# Designing a minibinder for a Propionivibrio hemerythrin-domain protein

The target is the hemerythrin HHE cation binding domain-containing protein from Propionivibrio.

Target sequence: MTDSMLPHAPSLDEPLEMLEACHDRIEAQLKTLERLLEYLPLHGADDQARQAAQNVMRYFDLAGANHHEDEEKNLFPRLLRRAAKNELEMVRSLVSELLGDHIQMSAALNSVRNQLASIIDGTSIFLEEAAVRRVTALYRGHIEKENRYLLPLARRLLNPEDIGVLSRAMTARRSPSNA

Starting binder sequence: QEDDDEDEDVEQVIEIIELWRRIMKIMIEQGEADDDSIDDFVRAFERAMRDDEDPSDLARALRELLELLLRRR

Here is the predicted structure of the unmutated complex.
Amino acid sequence: MTDSMLPHAPSLDEPLEMLEACHDRIEAQLKTLERLLEYLPLHGADDQARQAAQNVMRYFDLAGANHHEDEEKNLFPRLLRRAAKNELEMVRSLVSELLGDHIQMSAALNSVRNQLASIIDGTSIFLEEAAVRRVTALYRGHIEKENRYLLPLARRLLNPEDIGVLSRAMTARRSPSNA
Amino acid sequence: QEDDDEDEDVEQVIEIIELWRRIMKIMIEQGEADDDSIDDFVRAFERAMRDDEDPSDLARALRELLELLLRRR
């Protein structure tokens, strides 16, 4: 029997699944950065390299920023409110660590973003290996912590009302009414 | 009441997180800290969050710092 349902693409009605799917999209951007690091010394900033740099920069400026805001403004506070007394210290510790990751990632990404902008402008072909490796290491370690610890915790602690609140906040954040 | 006190403590932690997030974003946007300094601030924040001290003192300190940073802008 094949109900030939494609894997159900998550929607904002499934906010935790959406957050997990965002991690796959972020990983795809990290792989593009790594390919750029290898590509630029051989080919320079041709149209393909510039398009890839623009796609990465656009992704982190929009969808990547939304992902971190979903967690920081909606998910983390909700988890802190739902934690039982005997788990609150663990949840506090996890949330503070993940927030620290977001800050370090934002700072590291800023350096890479500036180099990508120069590639897009045609004023440089340089992408610093150490800067890219710092970004990819920070993001991959962070995503593993979220997939392994944060999302399972959220699935356990959040009830349907919490999921509804998160879904509505994520939907509002992506509203085009101010675009 | 104990439940009211616990809820207040959790809300203080949530406020601390938001204040610190805003402070760090301002510092990053203004280019005022390099990566090593940011790492130091992150570790200091993680230590403060583990300490069993009164969270209202930390929240007050962070509110004052944020106000100072916003006035400089």

All structures and binding effects described here are inferred by computation, not observed in experiments.

## Variant 1

For the binder carrying Glu6Asn/Phe45Leu/Asp51Asn, predicted association with the target is strongly disfavored relative to the baseline, the starting design. On the binder's second helix, Phe45 rests against target Ser96, whereas the smaller leucine makes no lasting contact. Asn6 moves closer to target Lys85, and loop position 51 still only grazes target Arg92. Binder Asp39 also loses its salt bridge to target Arg134.

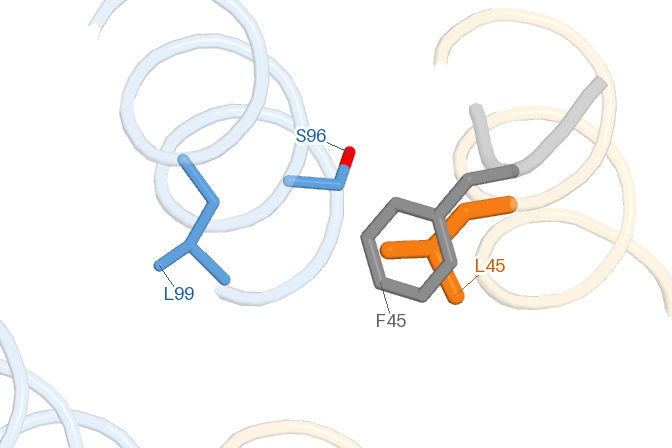
Phe45Leu beside target Ser96 and Leu99, with the old side chain gray, the new one orange and target residues blue. Only one of the repeated predictions is pictured each time, with dashes for its possible hydrogen bonds; a bond that most other predictions lack is treated as absent in the text.

## Variant 2

Predicted affinity after Ile17Gln/Arg21Asn/Ile28Ala stands far below that of the baseline, with no reliable binding pose. In the baseline's first helix, Ile17 meets target Leu99, Arg21 pairs with target Glu72, and Ile28 touches target Ala107. The changes remove nonpolar surface and a complementary charge together, and either loss could matter.

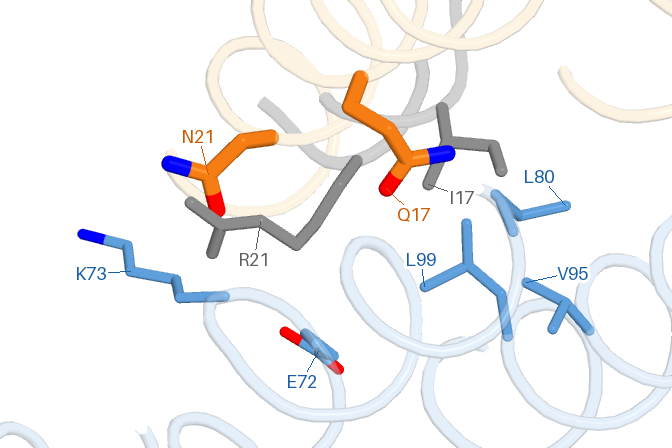
Arg21Asn and Ile17Gln, overlaid on the baseline pose, near target Glu72, Lys73 and Leu99.

## Variant 3

The Ile14Gln/Phe45Glu/Met49Ile variant's predicted engagement with the target fades sharply, and its placement is uncertain. Binder Ile14 normally lies against target Pro77, Leu80 and Arg81, while binder Phe45 and Met49 cover target Ser96. Polar groups at 14 and 45 are probably costly to shield from water.

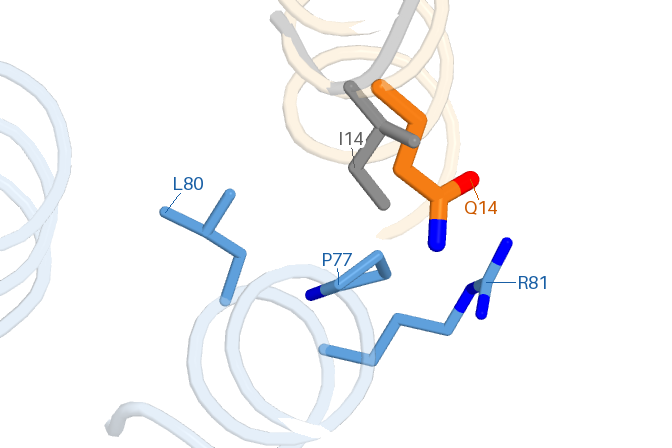
Ile14Gln, overlaid on the baseline pose, near target Pro77, Leu80 and Arg81.

## Variant 4

Val10Glu/Arg21Asn/Ile28Thr is predicted to render the binder much less potent at binding the target, and no convincing complex emerges. Binder Val10 sits among target Leu80, Arg81 and Leu88, where the leucines would poorly accommodate a charge. The binder also gives up Arg21 and Ile28, so the cause cannot be narrowed to one change.

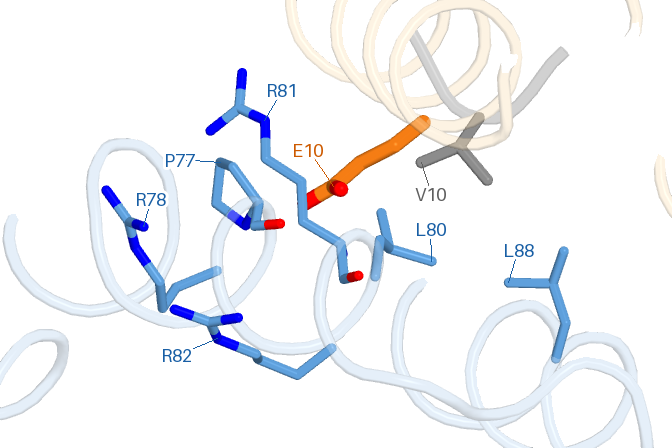
Val10Glu, overlaid on the baseline pose, near target Leu80, Arg81 and Leu88.

## Variant 5

With Val10Leu/Ile17Val/Lys25Gly, modelled association is heavily disfavored relative to the baseline, with no dependable pose. Leucine might crowd the site beside target Leu80, and valine has less reach toward target Leu99. Binder Lys25 has no steady target contact, but glycine there could weaken the first helix.

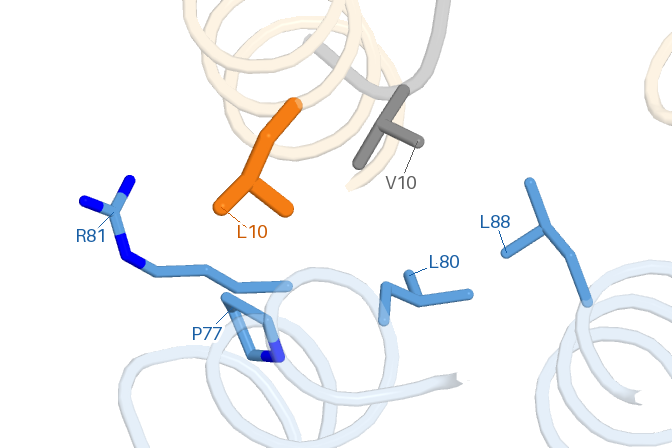
Val10Leu beside target Pro77, Leu80, Arg81 and Leu88.

## Variant 6

Computed affinity after Phe45Thr/Met49Trp falls well below that of the baseline. Binder Thr45 does not keep phenylalanine's contact with target Ser96. Trp49 still touches that serine but loses methionine's packing and backbone hydrogen bond with target Arg92. New contacts elsewhere, including a salt bridge from binder Arg21 to target Glu69, apparently do not compensate.

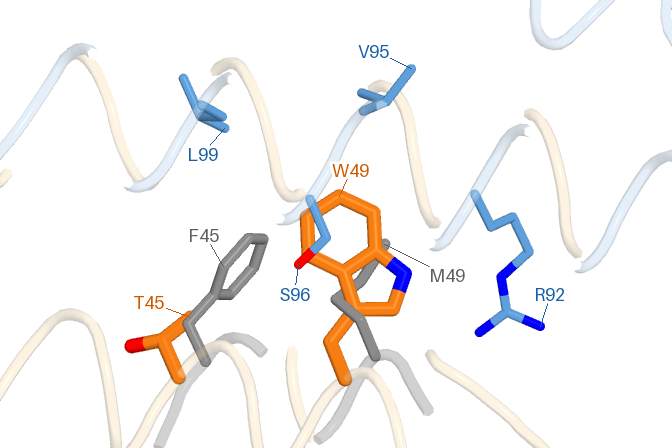
Met49Trp and Phe45Thr beside target Arg92, Ser96 and Leu99.

## Variant 7

The Val10Ile/Ile17Ala/Val42Thr variant's engagement likely fades greatly, and its position on the target is unresolved. Binder Val42 normally fits against target Gly100, Ile103 and Gln104, and threonine brings a hydroxyl into that close fit. Ala17 may leave a gap over target Leu99, while Ile10 adds bulk beside target Leu80.

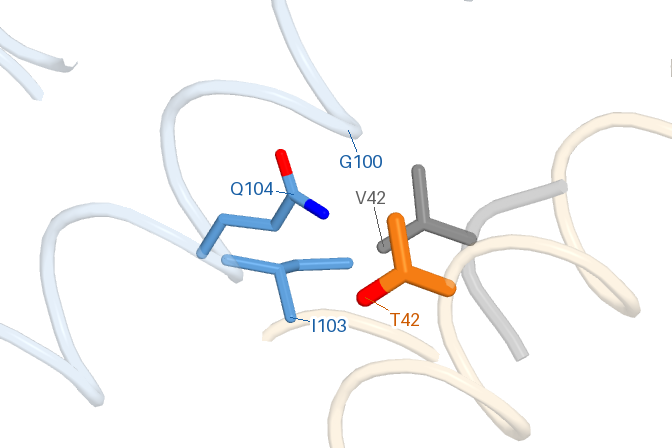
Val42Thr beside target Gly100, Ile103 and Gln104.

## Variant 8

Val10Phe/Ile28Ala/Phe45Asp makes the binder far less potent in the prediction, which finds no credible pose. A ring at binder position 10 may be too large for the space by target Leu80 and Leu88. The other changes strip away the nonpolar groups that meet target Ala107 and Ser96.

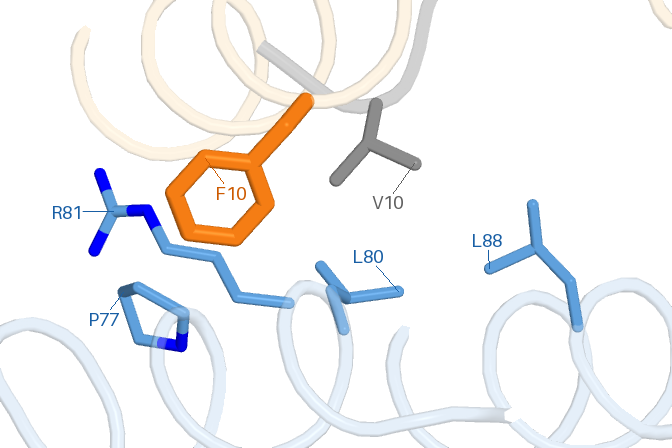
Val10Phe, overlaid on the baseline pose, near target Leu80, Arg81 and Leu88.

## Variant 9

For the binder carrying Val13Ile/Arg21Ser/Phe45Ala, computed association is strongly disfavored relative to the baseline. Binder Ile13 keeps valine's contact with target Arg92 but not with Leu80. Ser21 hydrogen-bonds to target Glu72, replacing arginine's salt bridge and its packing against target Lys73 and Leu99. Ala45 loses touch with the target, so both helices surrender contact.

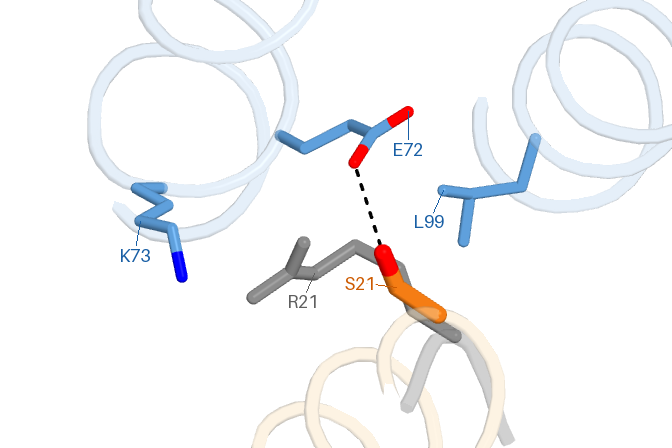
Arg21Ser beside target Glu72, Lys73 and Leu99.

## Variant 10

Predicted affinity after Glu6Phe/Asp9Glu stands above that of the baseline. Near the start of the first helix, binder Glu6 only brushes target Lys85, whereas Phe6 lies against both Lys85 and Leu88. Asp9 has no steady partner, but the longer Glu9 reaches target Leu88 and forms a salt bridge with target Arg92.

Further salt bridges link binder Asp3 to target Lys85, and binder Arg21 and Lys25 to target Glu69. The pair seems to extend the interface while preserving its center, and both changes enter the baseline.

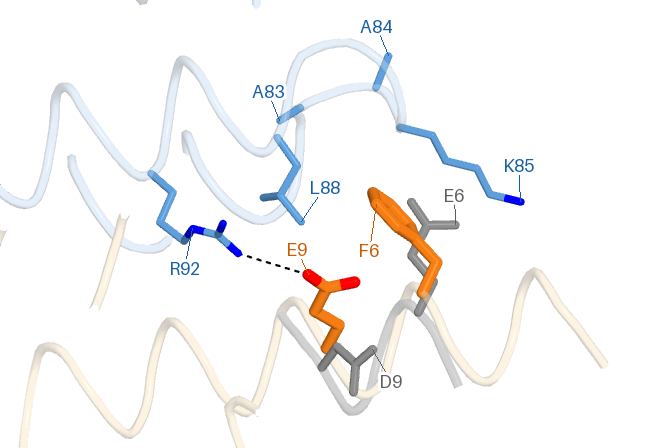
Glu6Phe and Asp9Glu beside target Lys85, Leu88 and Arg92.

## Variant 11

The Asp35Glu/Ile38Val/Ser56Ala variant's engagement with the target likely intensifies. On the second helix, Glu35 keeps the salt bridge to target Arg134, and its longer chain also meets target Ala107 and Ala108. Val38 settles against target Ile103, Gln104 and Ala107, which Ile38 only skims in the baseline, although binder Ile28 loses contact with Ile103.

The smaller valine may allow a closer approach. Ala56, on the third helix, makes no lasting target contact but could favor helical structure. All three changes are carried forward.

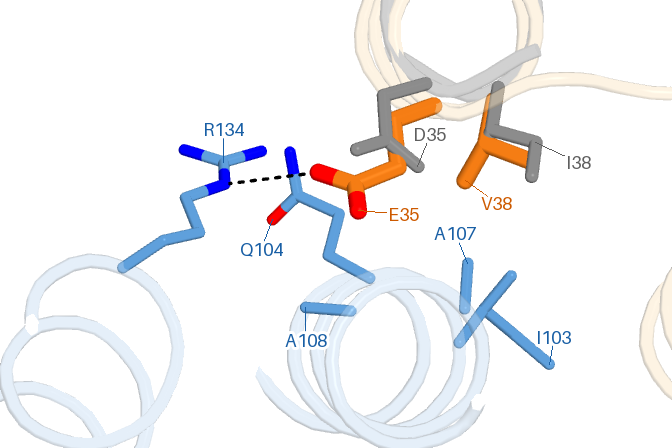
Asp35Glu and Ile38Val beside target Ile103, Gln104, Ala107, Ala108 and Arg134.

## Variant 12

Ile14Met/Phe45Tyr/Asp52Gly is expected to render the binder much less potent, and no trustworthy pose results. Methionine replaces a branched side chain beside target Pro77 and Leu80. Tyrosine adds a hydroxyl to the ring that meets target Ser96 and Leu99, and Gly52 may loosen a binder loop. The baseline contacts do not explain why such modest changes cost so much.

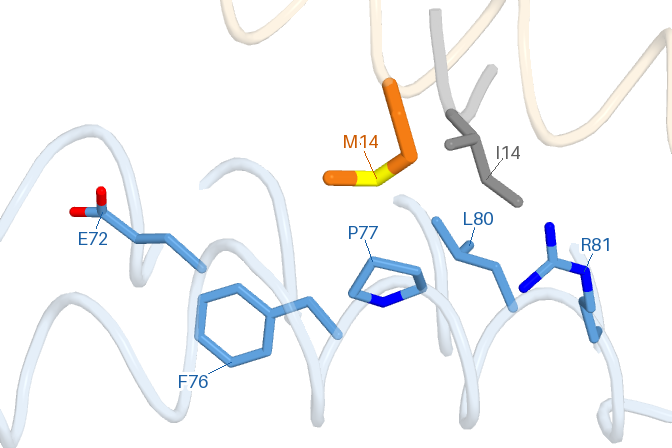
Ile14Met beside target Pro77, Leu80 and Arg81.

## Variant 13

With Phe6Ala/Ile17Val, predicted association is disfavored relative to the baseline. Binder Ala6 loses target Leu88 and scarcely reaches Lys85. Val17 only grazes target Val95 and Leu99, where isoleucine sits firmly against Leu99. Both side chains shrink, suggesting that nonpolar character is not enough without sufficient reach.

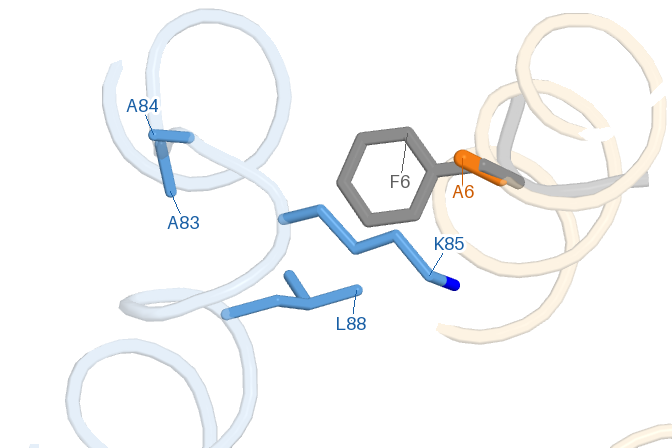
Phe6Ala beside target Lys85 and Leu88.

## Variant 14

Modelled affinity after Glu2Asp/Phe45Val stands far below that of the baseline. Binder position 2 remains marginally in touch with target Lys85, while Val45 loses the ring's contacts with target Ser96 and Leu99. The salt bridge from binder Glu9 to target Arg92 also disappears, as do the contacts of binder Glu35 and Val38 with target Ala107. Losing the ring is the likelier cause, though it is not tested alone.

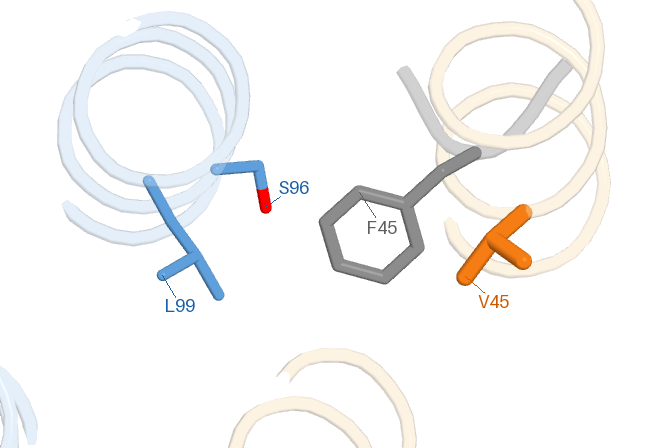
Phe45Val beside target Ser96 and Leu99.

## Variant 15

The Val10Phe/Ile17Tyr/Glu35Gln variant's predicted engagement drops steeply, leaving no well-defined complex. Bulky rings replace the compact binder side chains facing target Leu80 and Leu99, and may hold the first helix away. Neutral Gln35 also cannot form a salt bridge with target Arg134.

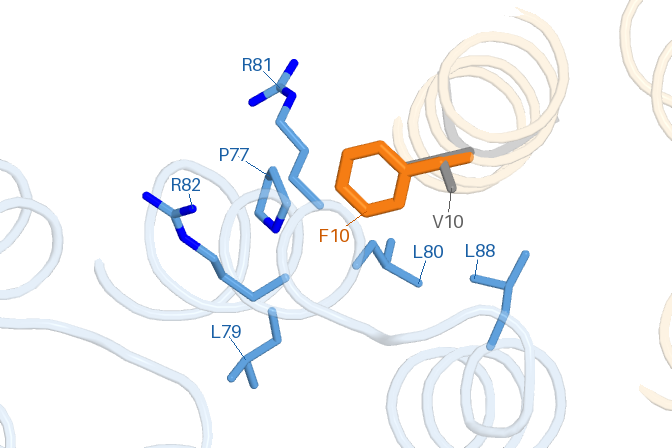
Val10Phe, overlaid on the baseline pose, near target Pro77, Leu80, Arg81 and Leu88.

## Variant 16

Ile17Leu/Trp20Phe/Leu69Val is predicted to render the binder more potent at binding the target. Binder Leu17 keeps target Leu99 and adds Ser96. Phe20 retains target Ile103 but gives up tryptophan's contacts with Leu99 and Gly100, and binder Arg21 no longer rests against target Lys73. Binder position 69, on the third helix, has no steady target contact before or after.

The contacts alone do not account for the gain, though leucine and a smaller ring may fit better together. All three changes join the baseline.

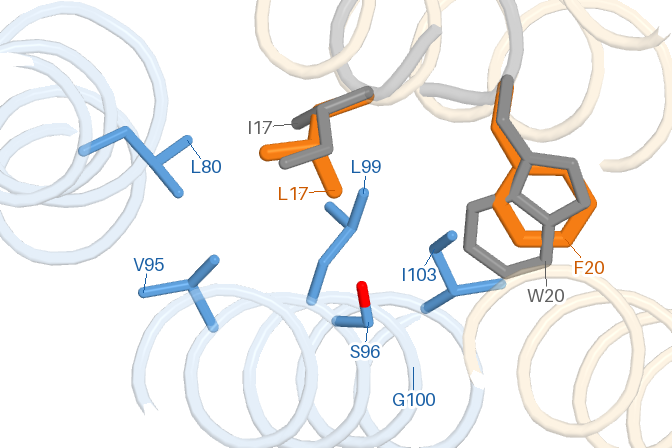
Ile17Leu and Trp20Phe beside target Ser96, Leu99, Gly100 and Ile103.

## Variant 17

For the binder carrying Phe6Ile/Leu17Met/Phe20Asp, predicted association is heavily disfavored relative to the baseline. Binder Met17 reaches further, adding target Leu80 and Val95. However, Asp20 hardly touches target Leu99 and Ile103, a hydrophobic surface ill suited to its charge. Ile6 loses target Leu88, and the salt bridges from binder Asp3 to target Lys85 and binder Glu9 to target Arg92 vanish.

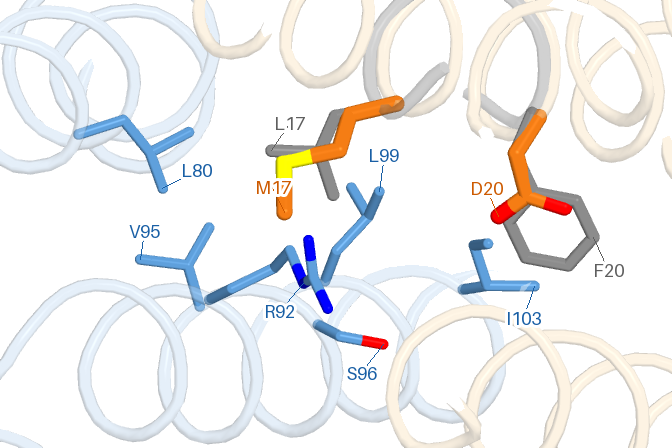
Leu17Met and Phe20Asp beside target Leu80, Val95, Leu99 and Ile103.

## Variant 18

Computed affinity after Ile14Gln/Met24Phe/Glu46Tyr lies far below that of the baseline, and the binder has no secure placement. Glutamine again replaces the nonpolar group facing target Pro77 and Leu80. Rings replace binder Met24, beside target Ile103, and binder Glu46, beside target Glu97, so crowding may also contribute.

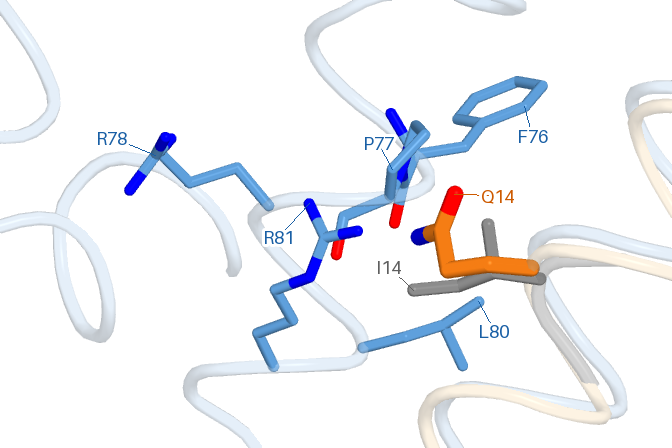
Ile14Gln, overlaid on the baseline pose, near target Pro77, Leu80 and Arg81.

## What the predictions favor

The best design is variant 16, which also carries the changes from variants 10 and 11. Its interface is modelled with confidence, and its predicted binding is far better than that of the starting design.

Final binder sequence: QEDDDFDEEVEQVIEILELFRRIMKIMIEQGEADEDSVDDFVRAFERAMRDDEDPADLARALRELLELVLRRR

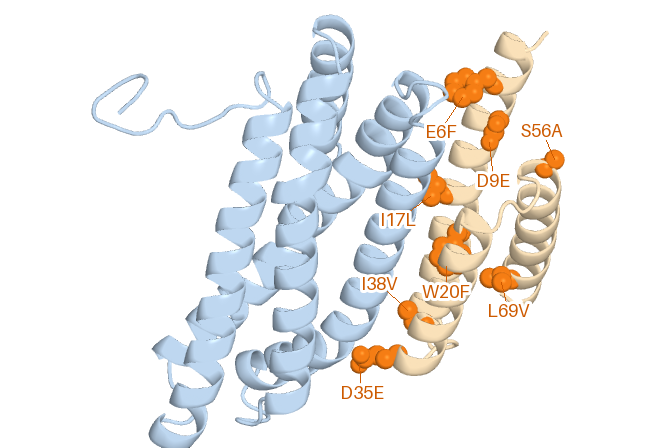
The final complex, with the target pale blue, the binder pale orange and side chains that differ from the start as orange spheres.

Because every variant combines changes, preferences at individual positions remain inferences. Along the binder's first helix, the predictions favor compact nonpolar side chains at Val10, Val13 and Ile14 around target Leu80, and leucine at 17 against target Leu99. Phenylalanine suits position 6, over target Lys85 and Leu88, and position 20, over target Ile103. Binder Met24 and Ile28 continue this nonpolar stripe toward target Ala107.

On the second helix, they favor small valines at 38 and 42 against target Ile103 and Gln104, with Phe45 and Met49 over target Ser96. Every variant that replaces Phe45 has much weaker predicted binding, even with tyrosine.

Around this core, the favored design pairs acidic binder residues with basic target residues: Asp3 with Lys85, Glu9 with Arg92, Glu11 with Arg81, Glu18 with Lys73, and Glu35 and Asp39 with Arg134. Glutamate's extra reach appears useful at 9 and 35, as does the long Arg21 beside target Glu72 and Leu99.

The predictions argue against polar or charged groups in the nonpolar core, larger side chains at binder position 10, and shortening the side chains at 6, 17, 21 or 45.